The target is a putative quinol monooxygenase from Sessilibacter corallicola.

Target sequence: MSFVVISHVKYPAELAEKIQQAGQDLVPVIRAQPGIISFNFHKGNDENCTMMYWECESDQAYAACFQAPEWLSIMEANKALFASEGVEFAQSTYTKLA

Starting antibody Fv, numbered sequentially along each chain: VH: EVQLQQSGAELVKPGASVKLSCKASGYTFTDYSMHWVKQRPGRGLEWIGRIRPKKGIIKYNLKFKSKATLTVDKPSSTAYMQLSSLTSEDSAVYYCARMDDEKYWAFEYWGQGTTLTVSS VL: QAVVTQESALTTSPGETVTLTCRSSTGEIAAFFFVNWVQEKPRHLFTGLIGGNNKPVPGVPARFSGSLIGNKAALTITGAQTEDEAIYFCALRYNQKYVFGGGTKLTVL

Predicted starting complex, target first:
Amino acid sequence: MSFVVISHVKYPAELAEKIQQAGQDLVPVIRAQPGIISFNFHKGNDENCTMMYWECESDQAYAACFQAPEWLSIMEANKALFASEGVEFAQSTYTKLA
Amino acid sequence: EVQLQQSGAELVKPGASVKLSCKASGYTFTDYSMHWVKQRPGRGLEWIGRIRPKKGIIKYNLKFKSKATLTVDKPSSTAYMQLSSLTSEDSAVYYCARMDDEKYWAFEYWGQGTTLTVSS
Amino acid sequence: QAVVTQESALTTSPGETVTLTCRSSTGEIAAFFFVNWVQEKPRHLFTGLIGGNNKPVPGVPARFSGSLIGNKAALTITGAQTEDEAIYFCALRYNQKYVFGGGTKLTVL
Repeated sequence: MSFVVISHVKYPAELAEKIQQAGQDLVPVIRAQPGIISFNFHKGNDENCTMMYWECESDQAYAACFQAPEWLSIMEANKALFASEGVEFAQSTYTKLA
Repeated sequence: EVQLQQSGAELVKPGASVKLSCKASGYTFTDYSMHWVKQRPGRGLEWIGRIRPKKGIIKYNLKFKSKATLTVDKPSSTAYMQLSSLTSEDSAVYYCARMDDEKYWAFEYWGQGTTLTVSS
Repeated sequence: QAVVTQESALTTSPGETVTLTCRSSTGEIAAFFFVNWVQEKPRHLFTGLIGGNNKPVPGVPARFSGSLIGNKAALTITGAQTEDEAIYFCALRYNQKYVFGGGTKLTVL
């Protein structure tokens, strides 16, 4: 059974372009990692947020993405952005049933 | 030379309030956040909250949100923490610590600590 | 409420390389967590060592380095010295809030 993660980044309106670009930069990196079945990046229609949908072979495959050199490089380049006031991260995990 | 000078030890009774101070020198006070940390023997460190002096933006640990109130006085480069409705659980050493919010995100400099004793 | 776990104690010798670890109960350190390392010496003498996972504070000896290894954060002391005997705390930053680990007592014999 697949391991699913749904995560959100909320942000102030003035940071929307930068947050969305950082997420766009991560898409090909995440999709290239072993054990990632799919990764989809979404913009909220009603809120200043992005939503990330992960389908992974396992929770270990999910966790291993955070060790990838390219992932670390992009996160390092955007540390100050993600540390900004009003930027918040949340996630929930699921088992794919259908 | 960066220095954080904290106020002296306090001995107070249960139910009282106390206001602890942290006077900063050797840097531009409004350029860094000020954090407050509680230390009890055998219980490690607990983060209480932080204030960014420029606009007075505060974040609290939810455990302390009804206990602690963080303020600053920009002209004197002084951060304050008021603790209310004191109990014996509030007896601890309290530290202020400065953080760089842009380059290092590190607790670079610490005050010497203020010992608070809440005793009947 | 994340719980941050560290070794309670480690023993090393002068000249040895020692690694202290820090792990979150949520399992992923590197997502939006920024890791801090702080040294406590006797008489409540606290000094910041590392912020932002791997950024040494200016003036910190070069033997101290921070890294991410697997699902853990690590503080490595390459060539430990007797003055490195101290308690080392990590703190994880999540959504602009911090959680400290229990601290690791490092003994250098």

Every structure and binding outcome here is a computed prediction, with no measurement behind it.

The first round combines VH p.Arg52Tyr / VL p.Asn95His. VH Arg52, in CDR-H2, forms a salt bridge with target Glu85, while VL Asn95, in CDR-L3, lies against target Glu88 and Phe89 and hydrogen-bonds to the latter's backbone. Predicted binding is far weaker than for the starting design. No reliable complex emerges, so the loss could stem from the missing charge, the bulkier histidine or both.

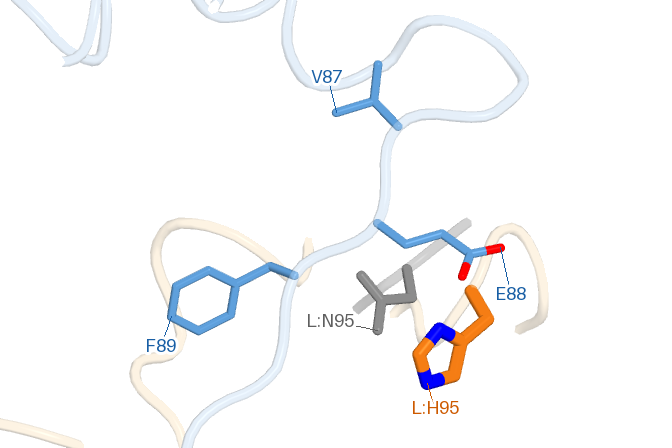
VL p.Asn95His beside target Val87, Glu88 and Phe89, with the old side chain gray, the new one orange and the target's residues blue. In every panel, a dashed line is a polar contact in that particular model; the text counts only contacts that most of the models share.

Round two tries VH p.Trp105Gln / VL p.Asn95Met. The CDR-H3 tryptophan covers Lys79, Ala80 and Ala83 on a target helix, and the asparagine holds the neighbouring target strand. The predicted effect is strongly negative. Again the binding geometry is uncertain, although giving up both a broad ring and a hydrogen-bonding amide is plausibly costly.

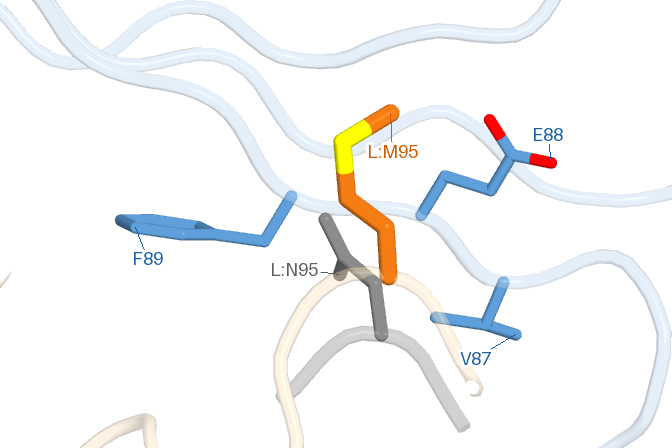
VL p.Asn95Met near target Val87, Glu88 and Phe89.

VH p.Trp105Tyr alone next puts a different aromatic residue over that same helix. This variant is predicted to bind worse, and the starting design remains the current lead. Tyrosine keeps only the contact with target Ala83, probably because its smaller ring covers less of the helix.

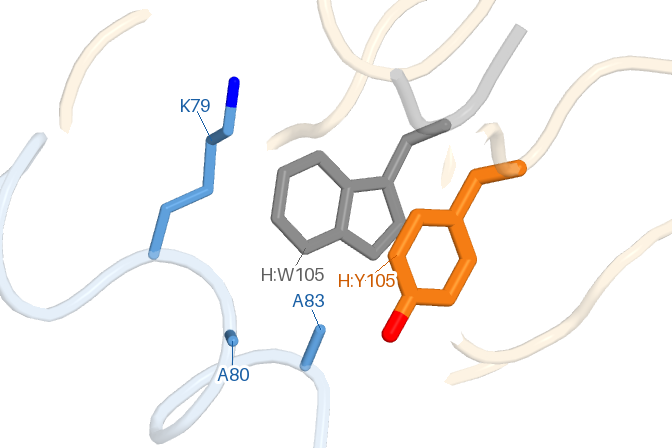
VH p.Trp105Tyr with target Lys79, Ala80 and Ala83.

Round four moves to CDR-L1 with VL p.Ala30Asn/p.Ala31Phe. VL Ala30 touches target Phe66, and VL Ala31 only grazes target Phe66, Trp71 and Met75. The result is expected to be a much stronger binder and becomes the current lead. VL Asn30 meets target Phe89, and VL Phe31 spreads across target Trp71, Met75, Glu76, Lys79 and Phe82. VL Phe34 also reaches target Phe82, and VL Asn54 gains hydrogen bonds to target Glu76 and Lys79, while CDR-L3 loses some contact with target Phe89. Filling an underused, largely hydrophobic surface is a likely explanation, but the two mutations share the credit.

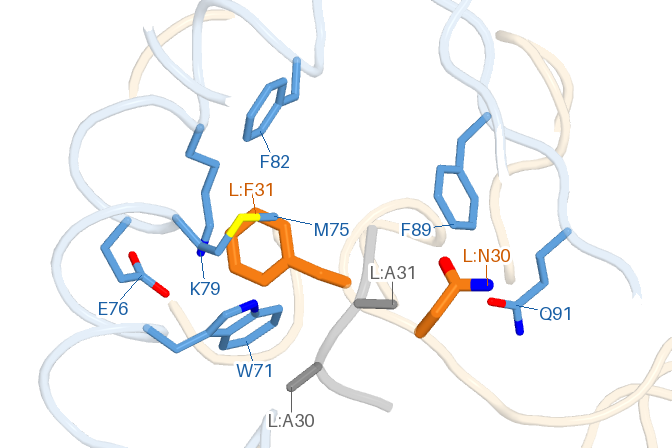
VL p.Ala30Asn/p.Ala31Phe among target Trp71, Met75, Glu76, Lys79, Phe82, Phe89 and Gln91.

In the same loop, VL p.Glu28Pro replaces a glutamate that has only marginal contact with target Gln91. Predicted affinity is higher, and this design takes over as the current lead. The proline rests against target Tyr62 and Thr93, and its backbone hydrogen-bonds to target Gln91. VL Asn30 now touches target Phe66, and framework residue VL Asn71 reaches target Asp59 and Ala63. Proline may both supply a compact nonpolar surface and stiffen the loop in a suitable shape.

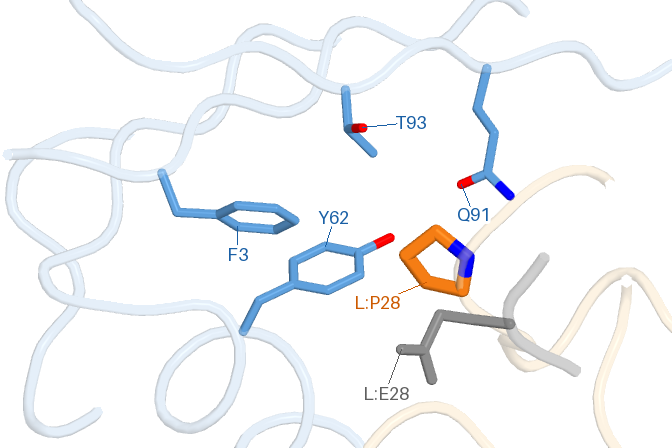
VL p.Glu28Pro with target Phe3, Tyr62, Gln91 and Thr93.

Round six, VL p.Phe33Leu, alters a CDR-L1 ring that leans on target Phe89. Predicted binding is weaker. Leucine makes no lasting contact with the target, which suggests that hydrophobicity is insufficient here without the ring's reach and flat face.

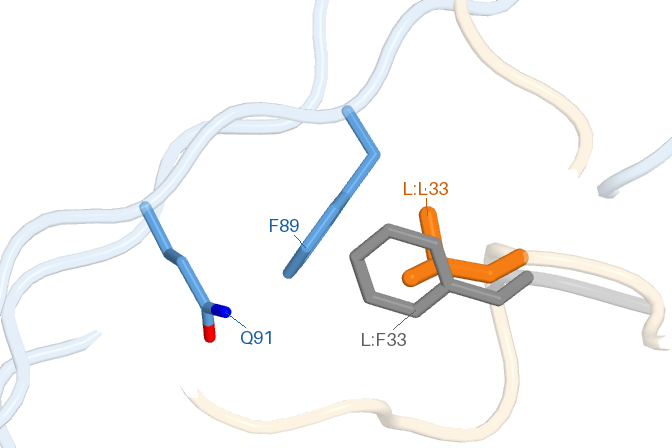
VL p.Phe33Leu near target Phe89 and Gln91.

The adjacent VL Phe32 sits in a hydrophobic cluster of target Val9, Met75, Phe82 and Phe89, and VL p.Phe32Tyr adds a hydroxyl to it. Predicted affinity is essentially unchanged, and the current lead is kept. Tyrosine retains the same partners, so the hydroxyl appears to be accommodated without contributing.

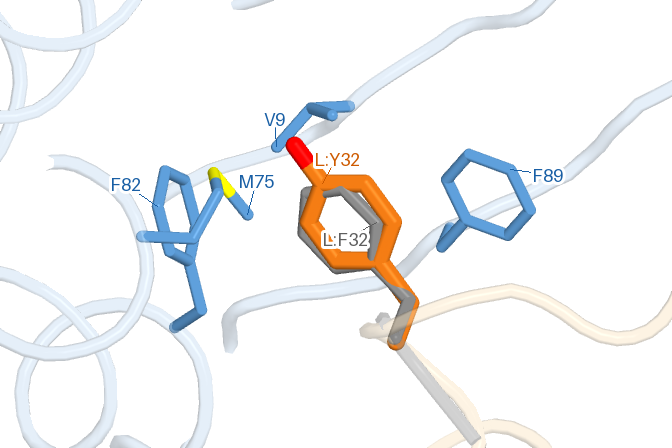
VL p.Phe32Tyr with target Val9, Met75, Phe82 and Phe89.

Round eight introduces VL p.Phe31Ala/p.Phe34Val. In the current lead, VL Phe31 contacts target Trp71, Met75, Glu76 and Lys79, and VL Phe34 contacts target Lys79, Phe82 and Ala83. The pair is predicted to bind far worse. Alanine keeps only target Trp71 and Met75, valine has no stable partner, and the hydrogen bonds from VL Asn54 disappear. VL Tyr94 returns to target Phe89, but this seems small compensation for uncovering so much helical surface.

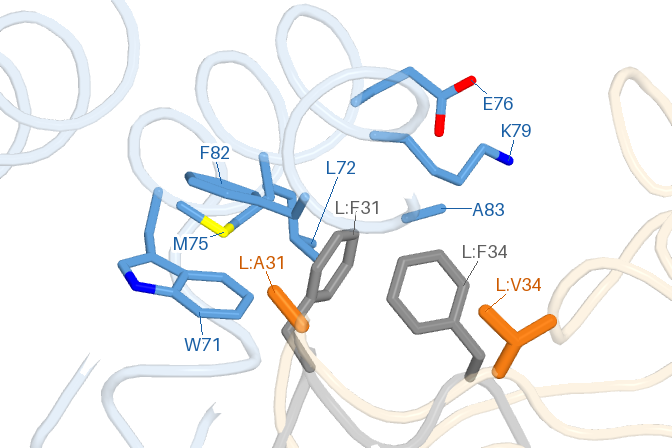
VL p.Phe31Ala/p.Phe34Val facing target Trp71, Met75, Glu76, Lys79, Phe82 and Ala83.

VL p.Phe32Leu/p.Asn54Phe changes both the ring in the hydrophobic cluster and the CDR-L2 asparagine that hydrogen-bonds to target Glu76 and Lys79. The predicted effect is negative. Leucine holds target Phe82 and Phe89 but lets go of Val9 and Met75. The new phenylalanine touches target Leu72 in place of the hydrogen bonds, and the salt bridge from VL Lys55 to target Glu76 is lost. Either the emptier cluster or the missing polar links could be responsible.

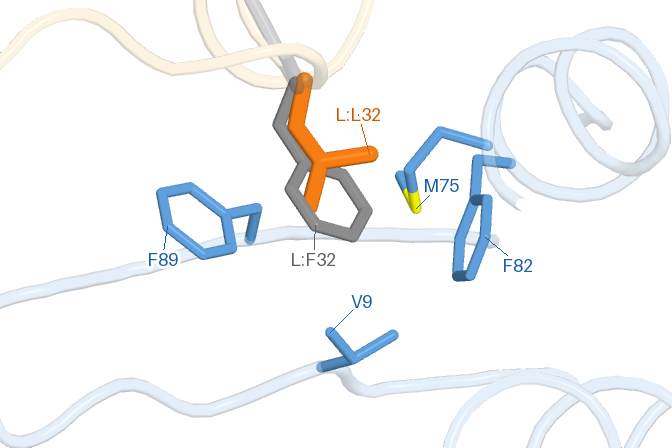
VL p.Phe32Leu with target Val9, Met75, Phe82 and Phe89.

Round ten tests VL p.Phe32Tyr/p.Arg93His, pairing the earlier tyrosine with a change to the CDR-L3 arginine that lies against target Ala83 and hydrogen-bonds to its backbone. This design is expected to be a weaker binder. Tyrosine again preserves the cluster contacts, whereas histidine has no steady hold on the target, and small gains at VL Asn30 and VL Tyr94 do not compensate. Since the tyrosine was neutral alone, the likely cause is that histidine is too short to do the arginine's job.

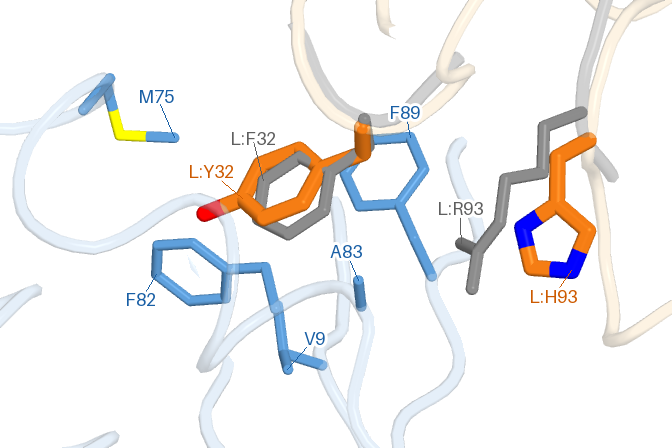
VL p.Phe32Tyr/p.Arg93His with target Val9, Met75, Phe82, Ala83 and Phe89.

VL p.Phe34His then changes only the ring that lies over target Lys79, Phe82 and Ala83. Predicted affinity is much lower. Histidine merely brushes target Ala83, and despite a little new contact elsewhere, VL Phe31, VL Phe32 and VL Gly52 each lose an interaction. A smaller, more polar ring probably suits this patch poorly and leaves its neighbours less well supported.

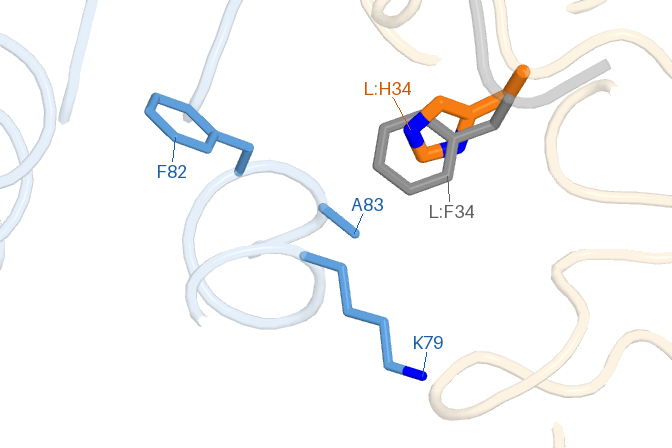
VL p.Phe34His beside target Lys79, Phe82 and Ala83.

Round twelve is VH p.Lys59Arg in CDR-H2. This lysine paired with target Glu88 in the starting design, but in the current lead it only skims target Glu85. The predicted effect is neutral, and the mutation is not carried forward. Arginine does form a salt bridge with target Glu85, perhaps a redundant one, as VH Arg50 and VH Arg52 already engage that carboxylate.

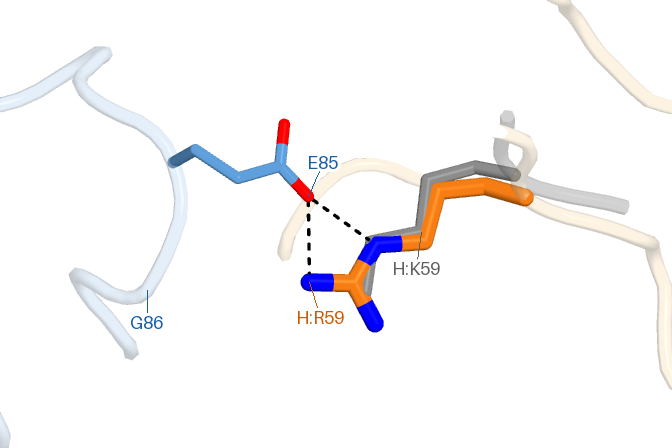
VH p.Lys59Arg near target Glu85 and Gly86.

VL p.Phe34Asp/p.Gly52Asp places two acids near target Lys79, which VL Phe34 covers and the backbone of VL Gly52 hydrogen-bonds to. Predicted binding is far weaker. Both aspartates form salt bridges with the lysine, but VL Asp52 lies close to the like-charged target Glu76, and VL Arg93 ends up near target Lys79. Together with the lost nonpolar contact at target Phe82 and Ala83, these repulsions probably outweigh the new ion pairs.

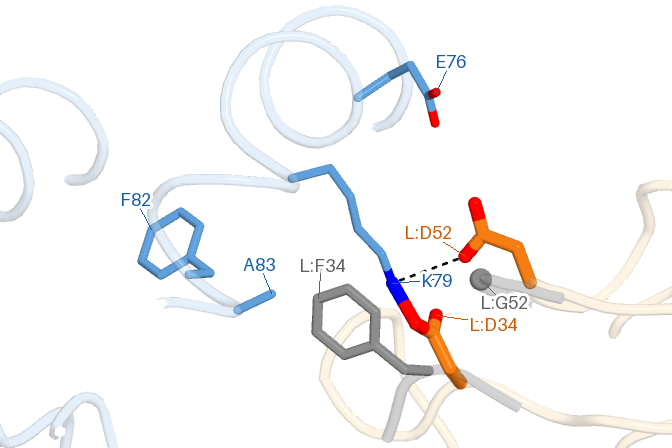
VL p.Phe34Asp/p.Gly52Asp with target Glu76, Lys79, Phe82 and Ala83.

Round fourteen applies VH p.Lys59Tyr/p.Trp105Tyr to the lysine at the edge of target Glu85 and the tryptophan over target Lys79, Ala80 and Ala83. The variant is predicted to bind about as well as the current lead, which stays in place. VH Tyr59 hydrogen-bonds to target Glu85, and VH Tyr105 this time keeps target Lys79 as well as Ala83. That better coverage or the added hydrogen bond may explain why the loss seen in round three does not recur.

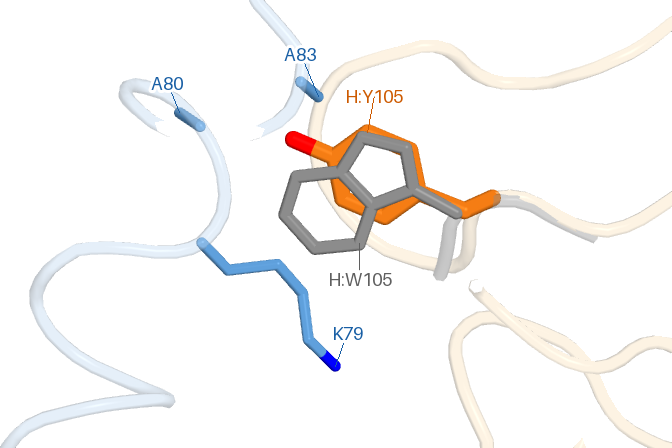
VH p.Trp105Tyr against target Lys79, Ala80 and Ala83.

With VL p.Gly27Lys/p.Phe32Ile, the changes fall on a CDR-L1 glycine that scarcely reaches target Gln91 and on the ring within the hydrophobic cluster. The predicted effect is large and negative. Lysine adds no real contact, isoleucine retains only target Phe89, and VL Asn30 and VL Phe31 lose some of their packing. The branched side chain probably underfills the cluster, though replacing a flexible glycine may also disturb the loop.

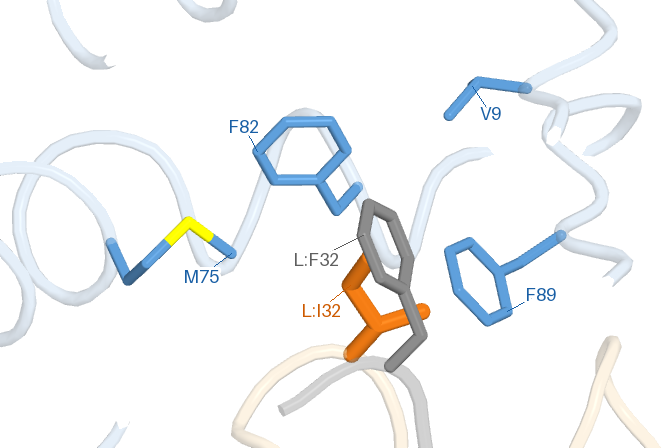
VL p.Phe32Ile with target Val9, Met75, Phe82 and Phe89.

Round sixteen exchanges two asparagines, in VL p.Asn30Leu/p.Asn95Asp. VL Asn30 hydrogen-bonds to target Tyr62 and touches Phe66 and Phe89, while VL Asn95 lies against target Glu88 and bonds to the Phe89 backbone. Predicted affinity is far lower. Leucine keeps the aromatic neighbours and adds target Gln91, but both hydrogen bonds vanish, and aspartate brings a negative charge beside target Glu88. VL Pro28 and VL Phe32 also lose contacts. Lost polar anchoring and repulsion are both plausible contributors.

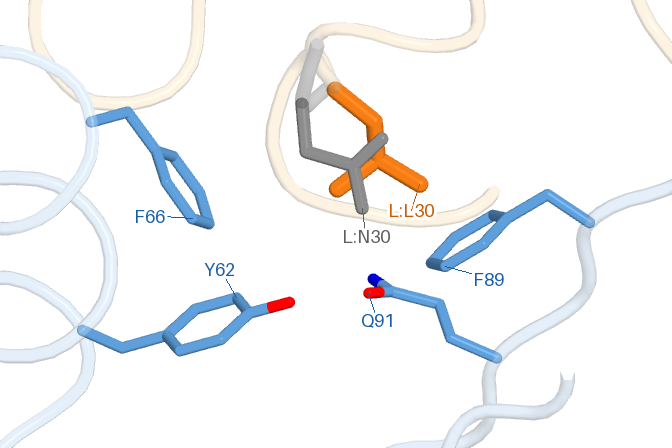
VL p.Asn30Leu among target Tyr62, Phe66, Phe89 and Gln91.

VH p.Trp105Tyr / VL p.Pro28Ala revisits the tryptophan over the target helix, along with the proline that contacts target Tyr62, Gln91 and Thr93. This combination is expected to be a much weaker binder. Tyrosine gives up target Ala80, alanine gives up target Thr93, and hydrogen bonds from VL Asn54 and VL Asn71 are lost. The direct changes seem modest for such a drop, so a looser CDR-L1 may be involved, but neither mutation is tested alone in this background.

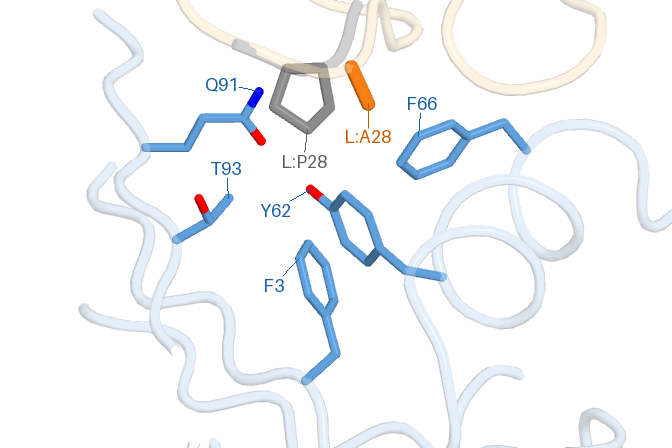
VL p.Pro28Ala with target Phe3, Tyr62, Phe66, Gln91 and Thr93.

Round eighteen, VL p.Phe32Trp/p.Phe34Asn, enlarges the ring in the hydrophobic cluster and puts an amide in place of the ring over target Lys79, Phe82 and Ala83. The design is predicted to bind much worse. Tryptophan keeps the cluster contacts and adds target Val87, but asparagine makes no consistent contact, and VL Asn54 loses its hydrogen bonds. The pattern resembles the other replacements of VL Phe34, although strain from the larger tryptophan cannot be excluded.

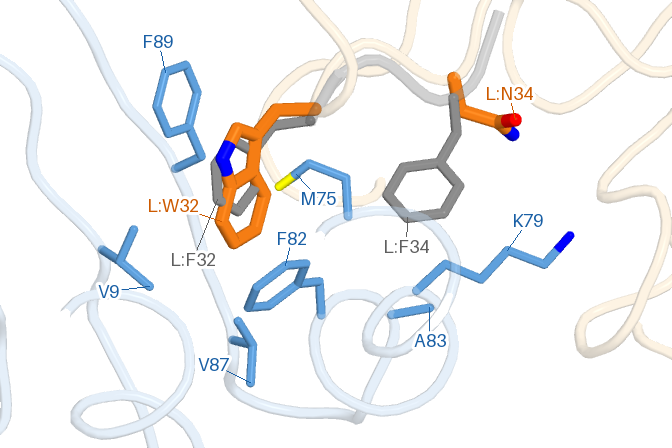
VL p.Phe32Trp/p.Phe34Asn with target Val9, Met75, Lys79, Phe82, Ala83, Val87 and Phe89.

The best design overall is therefore the lead from round five, carrying VL p.Glu28Pro/p.Ala30Asn/p.Ala31Phe. Its interface is modelled with confidence, and its predicted binding is far stronger than that of the starting design.

Final sequence: VH: EVQLQQSGAELVKPGASVKLSCKASGYTFTDYSMHWVKQRPGRGLEWIGRIRPKKGIIKYNLKFKSKATLTVDKPSSTAYMQLSSLTSEDSAVYYCARMDDEKYWAFEYWGQGTTLTVSS VL: QAVVTQESALTTSPGETVTLTCRSSTGPINFFFFVNWVQEKPRHLFTGLIGGNNKPVPGVPARFSGSLIGNKAALTITGAQTEDEAIYFCALRYNQKYVFGGGTKLTVL

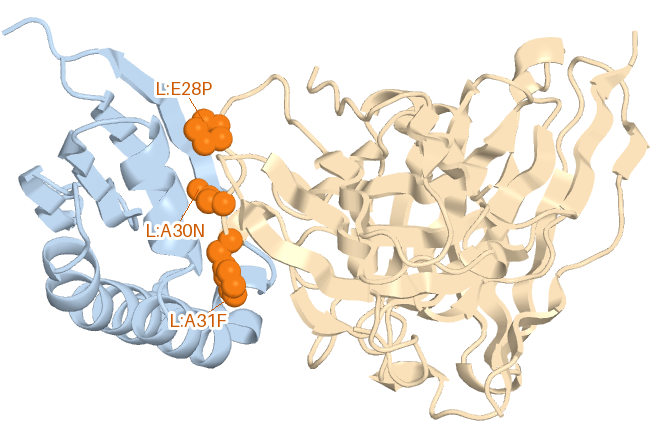
The whole final complex, with the target pale blue, the binder pale orange and the side chains that differ from the start as orange spheres.

For this target, the predictions favor an aromatic CDR-L1 laid across the hydrophobic surface formed by target Val9, Trp71, Met75, Phe82 and Phe89. That means phenylalanine at VL positions 31, 33 and 34, and phenylalanine or tyrosine at VL position 32. Beside them, VL Pro28 and VL Asn30 suit the region around target Tyr62, and tryptophan is the safest choice at VH position 105.

The predictions also favor keeping the surrounding polar contacts: VH Arg50 and VH Arg52 with target Glu85, VL Asn54 and VL Lys55 with target Glu76, and VL Arg93 and VL Asn95 with the target backbone. Extra bonds to target Glu85 from VH position 59 bring no evident gain. They disfavor smaller side chains in place of the CDR-L1 rings, any of the tested replacements of VL Phe34, and designs that put acids beside target Glu76 or Glu88.